A nanobody against an anti-sigma factor antagonist

The nanobody covers a patch of an anti-sigma factor antagonist from Catellatospora, where the exposed edge of a beta strand runs beside a helix. All structures and effects on binding here are computed by a prediction model, and none is measured.

Target sequence: MAVADDRVTHTTVVHGDVCRVELVGDIDMAVTEDLAGWLTTAIDTTGCRLLELDLSQTLFLDSTGITALLRVRQYADGRGVGFKCVDPAPFVRRIFDVTGVTPYLT

Starting nanobody: EVQLQASGGGFVQPGGSLRLSCAASGATFSNSAMGWFRQAPGKEREFVSAIVSGRGPQHYYADSVKGRFTISRDNSKNTVYLQMNSLRAEDTATYYCAWNPKPSFNPDDAYWGQGTQVTVSS

The predicted pose of the binder on its target:
Amino acid sequence: MAVADDRVTHTTVVHGDVCRVELVGDIDMAVTEDLAGWLTTAIDTTGCRLLELDLSQTLFLDSTGITALLRVRQYADGRGVGFKCVDPAPFVRRIFDVTGVTPYLT
Amino acid sequence: EVQLQASGGGFVQPGGSLRLSCAASGATFSNSAMGWFRQAPGKEREFVSAIVSGRGPQHYYADSVKGRFTISRDNSKNTVYLQMNSLRAEDTATYYCAWNPKPSFNPDDAYWGQGTQVTVSS
């Protein structure tokens, strides 16, 4: 029996045409491709008009995570779906600001 | 032929718990969605919770049940469960198990089981 080693737990909450993915844990290289897959699957599955990623319980985000989120934004744009990160913790918010991705991810 | 057998409903007081089960035959969990909808008298059927199988299982909840209900599945029994805690009067409804061969919540593409009644009353 294989044990999945998810460093991030994720749950998707549906409210009308808004789909919110809630994460608990940090986003690093080990999680990055899984995260993109979870988000694009949510877009395809729910038919939502807006996908929100709740980052309130994410303390760390590196450059691979930012690249993955930008890829998800591009995927969403191609399908006419809004994408944004909501409630980023102060450290993550500062990283968004410093890297210049805030207008694309929030 | 796809068949879904839902069970586990009943009467419970507010704050109580129930666990629904849905055993499936002829359905697979890969690249699909399986879960629960509910319908109260005089209301439209509404989404409650589902597991979507893609890059691992992804758990989905309606906002109204998040934090109180937990969906799970047992692949060896081809069965999906809905653990319902902290039940409220507004949770009273017929609960329907559904399976969609696509990872989609579109009810027109889903196979439906017969419902199981959940009644929350003091």

Numbering runs sequentially along each chain, without an antibody scheme. The target's strand spans H10 to H15, and its helix includes D34, W38, T41, T45 and T46. The nanobody's H59, Y61 and D63 pair with the strand's backbone, while its CDR2 and CDR3 loops reach the helix. Mutations are always in the nanobody, and each variant is built on and compared with the template, the best design so far.

1. R55I/P103K changes a CDR2 arginine that forms salt bridges with target E33 and D34, and a CDR3 proline whose backbone hydrogen-bonds to target T45. The pair is predicted to destabilize the complex greatly, and no reliable placement emerges. Isoleucine cannot pair with acids and lysine loosens the loop, so either could be responsible.

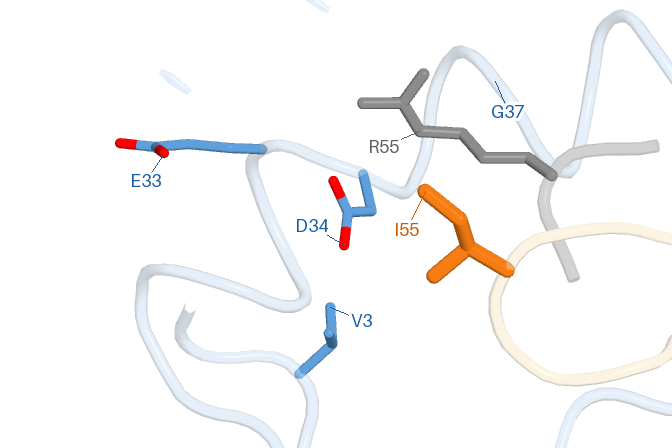
R55I near target E33, D34 and G37, with the old side chain gray, the new one orange and target residues blue. In every panel, a dashed line is a polar contact in that particular model; only those that persist from model to model count as bonds in the text.

2. P57N/Q58Y alters two CDR2 neighbors. P57 grazes target H10, while Q58 rests against target H10, W38 and T41 and hydrogen-bonds to the W38 backbone. The variant comes out far behind in the prediction, with its position uncertain. A tyrosine ring may not fit where the slim amide does.

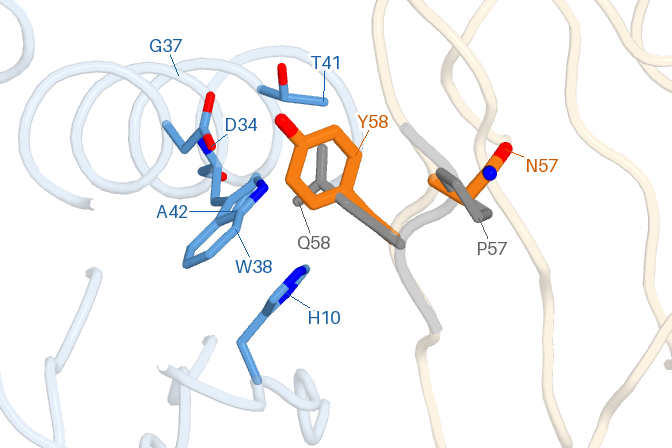
P57N/Q58Y overlaid on the template's pose, near target H10, W38 and T41.

3. Q58L/S104I replaces the same glutamine and a CDR3 serine that only brushes target T45. This is predicted to be very harmful, and the model cannot settle on a complex. Leucine is close to glutamine in size but cannot make its hydrogen bond, though the isoleucine may also matter.

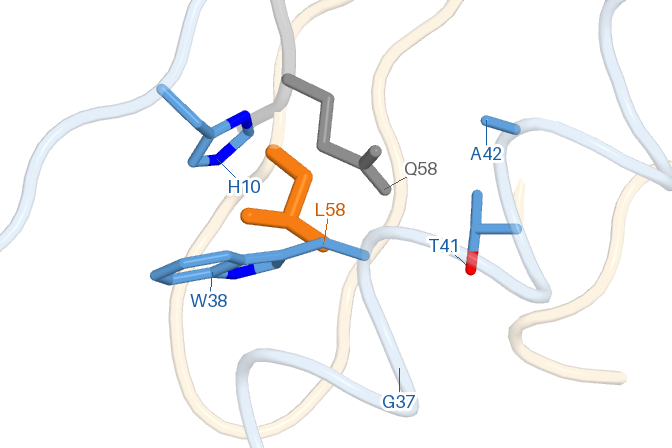
Q58L beside target H10, W38 and T41.

4. P103E/S104N changes both of those CDR3 residues next to target T45. The variant is expected to be a much weaker binder and has no dependable pose. Losing proline's rigidity could disturb the backbone that meets the helix.

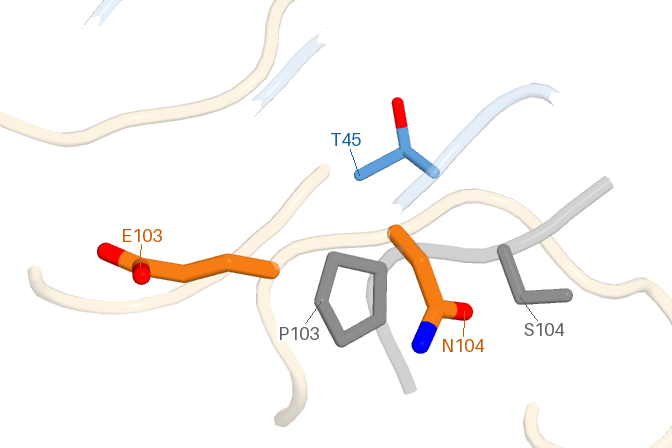
P103E/S104N next to target T45.

5. V52T/S104R replaces a CDR2 valine lying against target T45, along with the serine at the same spot. The prediction is strongly deleterious, with no clear docking. Threonine keeps valine's shape but makes the contact polar, and arginine may crowd the loop.

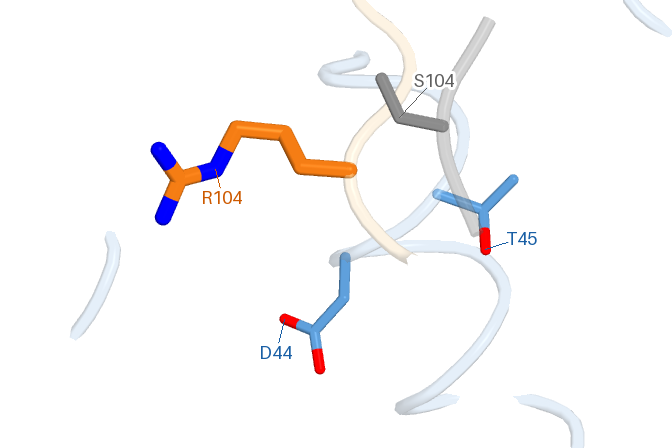
S104R overlaid on the template's pose, near target D44 and T45.

6. R55P/S104D removes the arginine paired with target E33 and D34 and makes the serine by target T45 acidic. It is predicted to destabilize the complex severely, leaving the arrangement unresolved. Both mutations shift charge in the negative direction, which plausibly suits an acidic helix poorly.

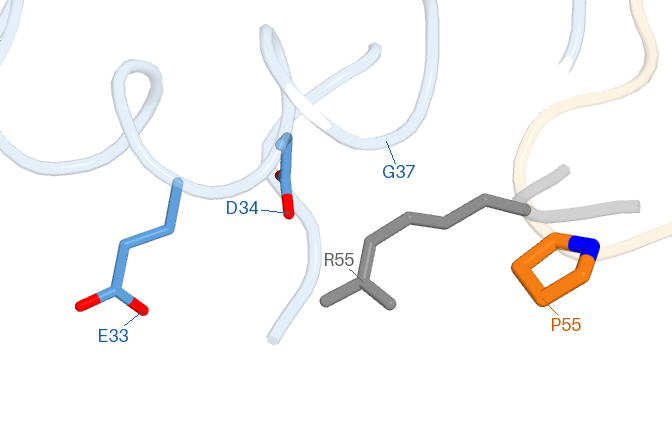
R55P near target E33, D34 and G37.

7. P57S/S104H changes two residues with only glancing contacts, to target H10 and T45 respectively. The variant falls far behind in the prediction and cannot be placed with confidence. Such light contacts do not explain this, but both residues may help shape their loops.

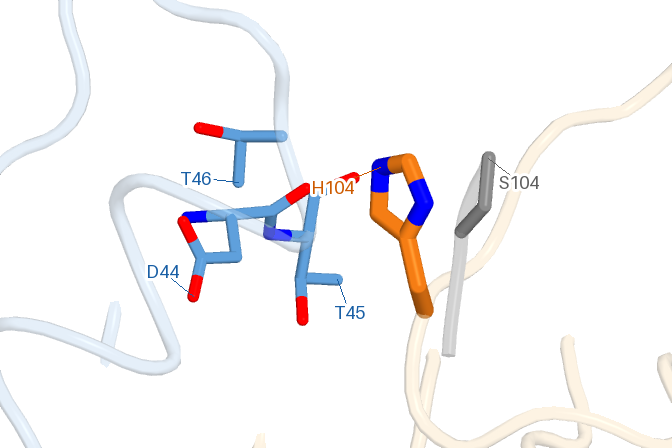
S104H overlaid on the template's pose, near target D44, T45 and T46.

8. F105L/D109Y lies in CDR3. F105 sits against target T45 and T46 and shares a backbone hydrogen bond with T45, while D109 has no lasting target contact. The pair is predicted to be beneficial and becomes the template. L105 keeps the bond and the packing on T45 but loses T46, and Y109 makes no persistent contact either. Leucine may fit the helix end more easily, or tyrosine may act through the loop.

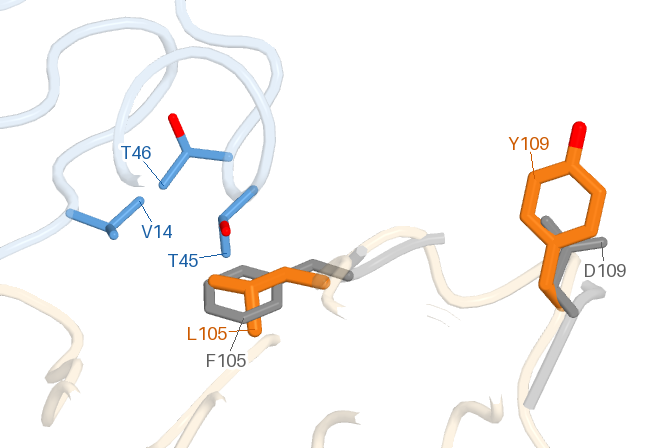
F105L/D109Y, with target V14, T45 and T46.

9. R55E/P57V reverses the charge of the arginine, which now pairs with target D34 and lies against G37, and replaces the proline near target H10. A weaker binder is expected. E55 merely skims target T41, and V57 has no regular contact. Trading a salt bridge for like charges is a likely cost.

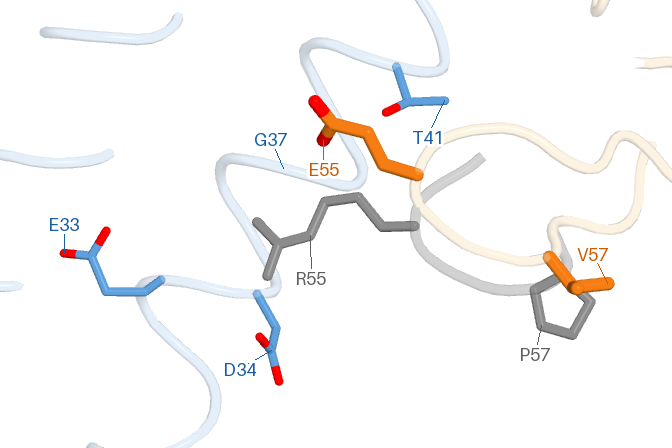
R55E/P57V near target E33, D34 and T41.

10. S104G/L105F removes the serine side chain by target T45 and restores phenylalanine in place of the leucine packed there. The combination is predicted to be harmful. The nanobody shifts: both new residues make backbone hydrogen bonds to target D44 and Y75, and F105 also to R79. Nanobody F47 and P57 gain packing, but Q58 loses its hold on target H10 and W38. Glycine's flexibility may permit this move, whose new contacts apparently do not repay the old.

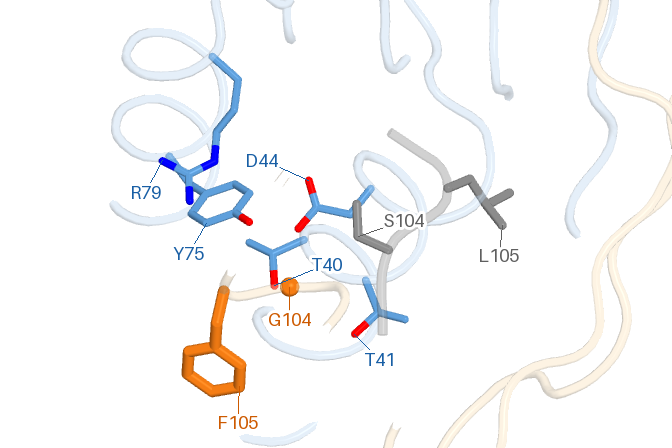
S104G/L105F with the template overlaid on the new pose, near target D44, Y75 and R79.

11. P103K/L105A changes the two CDR3 residues whose backbones bond to target T45. It is predicted to be highly deleterious, and no trustworthy complex forms in the model. Alanine offers little packing, but P103K also appears in variant 1 and could suffice to explain the loss.

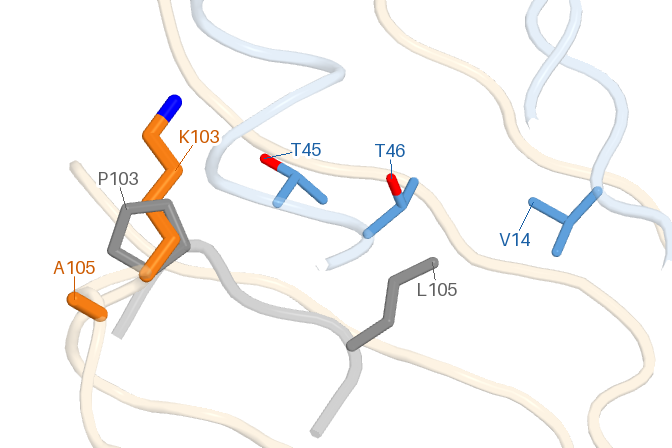
P103K/L105A overlaid on the template's pose, near target V14, T45 and T46.

12. A33L/H59K replaces a CDR1 alanine with no consistent target contact and a CDR2 histidine whose backbone pairs with target T12. The variant is predicted to stabilize the complex and is carried forward as the template. K59 keeps the backbone pairing, and L33 lightly meets target T45. Nanobody L105 gains packing on target T46 as V52 eases off T45. Leucine may adjust how the loops meet the helix, though neither mutation is tested alone.

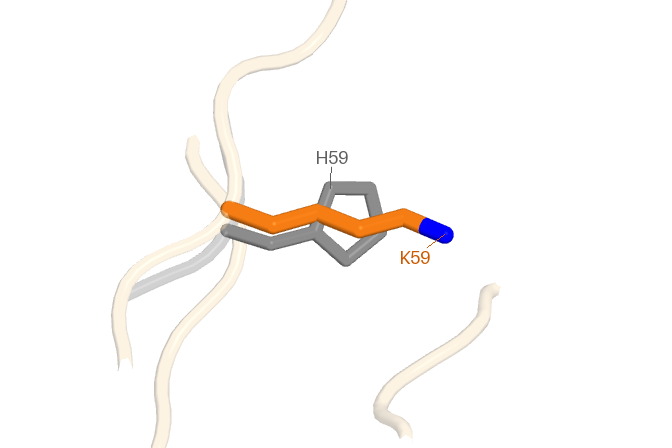
H59K, with no target residue close enough to be drawn.

13. K59H/S104N returns histidine to the position paired with target T12 and enlarges the serine by target T45. A far weaker binder is expected, with no well-defined pose. S104N also occurs in variant 4, which casts suspicion on it without clearing the histidine.

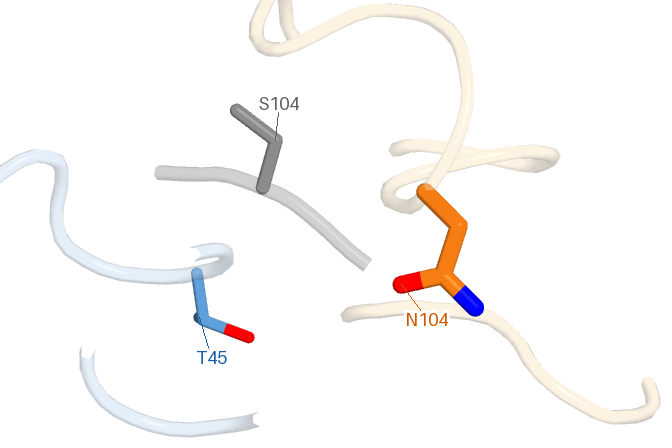
S104N overlaid on the template's pose, near target T45.

14. K59H/P103G changes two residues that use their backbones to reach target T12 and T45 respectively. The prediction puts it far behind. Both hydrogen bonds survive, so these contacts do not explain the drop. Glycine may leave CDR3 too flexible, or lysine may contribute indirectly.

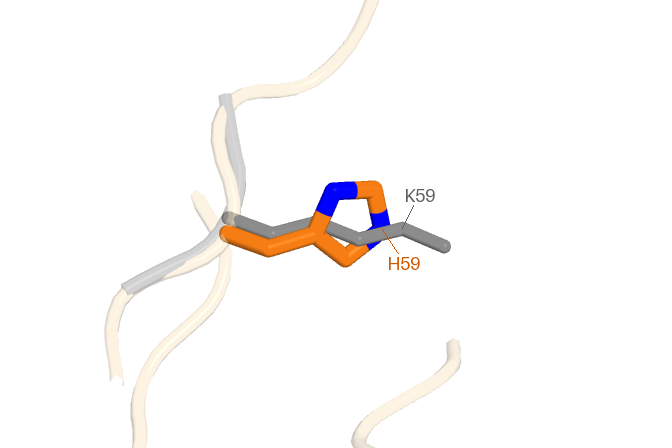
K59H, with no target residue near enough to show.

15. Q58F/S104Q replaces the glutamine nestled among target H10, W38 and T41, and the serine near target T45. It is predicted to be very harmful, and the docking is again uncertain. Like tyrosine and leucine, phenylalanine lacks the amide that bonds to the helix backbone, although a larger residue at 104 is also suspect.

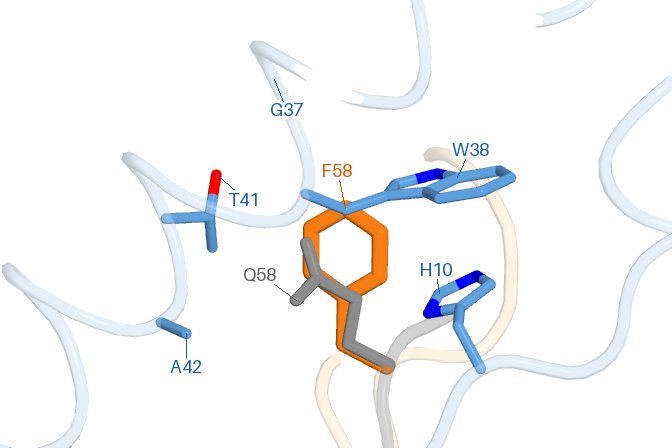
Q58F overlaid on the template's pose, among target H10, W38 and T41.

16. K59R/L105I makes conservative swaps at the lysine paired with target T12 and the leucine against target T45 and T46. The result is predicted to be neutral, so the template stays. Both backbone bonds persist, and I105 packs against target V14 and T46. Preserving positive charge and aliphatic bulk seems to be enough.

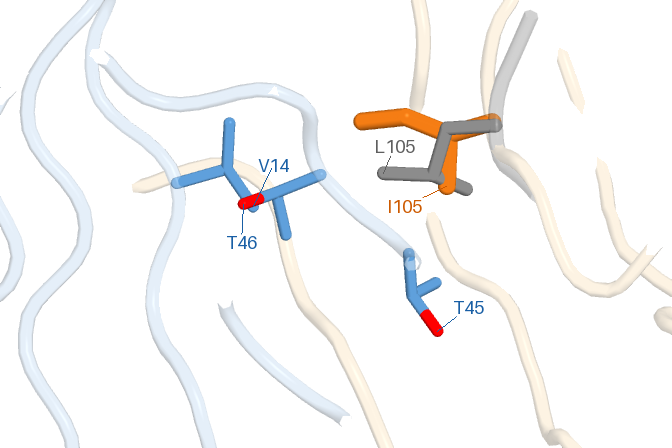
L105I beside target V14, T45 and T46.

17. V52I/L105F enlarges the valine that now only grazes target T45 and the leucine against target T45 and T46. This is predicted to destabilize the complex. I52 presses on T45 and F105 adds target V14, but nanobody Q58 loses its packing on target H10. Extra bulk may nudge CDR2 out of place, so more contact at one spot need not help overall.

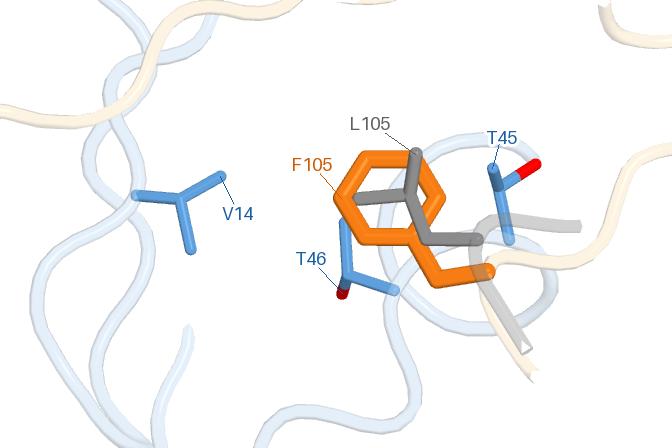
L105F beside target V14, T45 and T46.

The best design overall is variant 12, which carries A33L/H59K/F105L/D109Y. It comes out far ahead of the starting nanobody in the prediction, with an interface modelled at moderate confidence.

Final nanobody: EVQLQASGGGFVQPGGSLRLSCAASGATFSNSLMGWFRQAPGKEREFVSAIVSGRGPQKYYADSVKGRFTISRDNSKNTVYLQMNSLRAEDTATYYCAWNPKPSLNPDYAYWGQGTQVTVSS

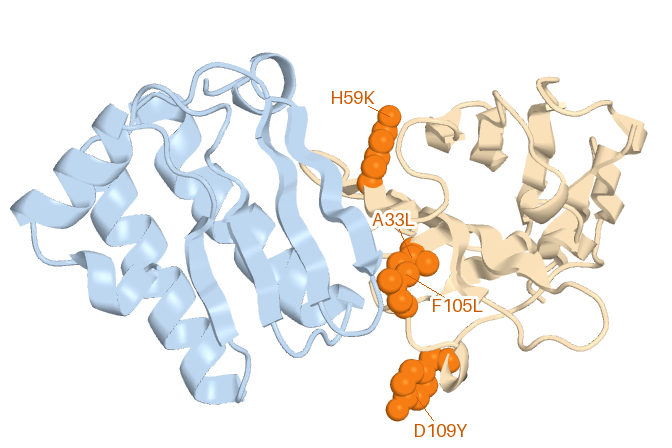
The final complex, with the target pale blue, the nanobody pale orange and the side chains that differ from the start as orange spheres.

Along the target's strand, the predictions favor backbone pairing with T12 and V14, supplied by nanobody residues 59, 61 and 63, with lysine or arginine at 59. The framework adds F47 against target V14, Y60 between target T12 and the helix, and K66 in a salt bridge with target E22. These framework residues are never mutated, so their importance is inferred from contacts alone.

Along the helix, the predictions favor a positive side chain at nanobody position 55 for target D34, and glutamine at 58 to bond to the target W38 backbone. At target T45 and T46, they favor a CDR3 that keeps P103 and the small S104, with leucine or isoleucine at 105. They disfavor removing the charge at 55, putting aromatic or aliphatic residues at 58, replacing P57, P103 or S104, and adding bulk at 52 and 105 together. Because every variant changes two residues, each preference for a single position remains an inference.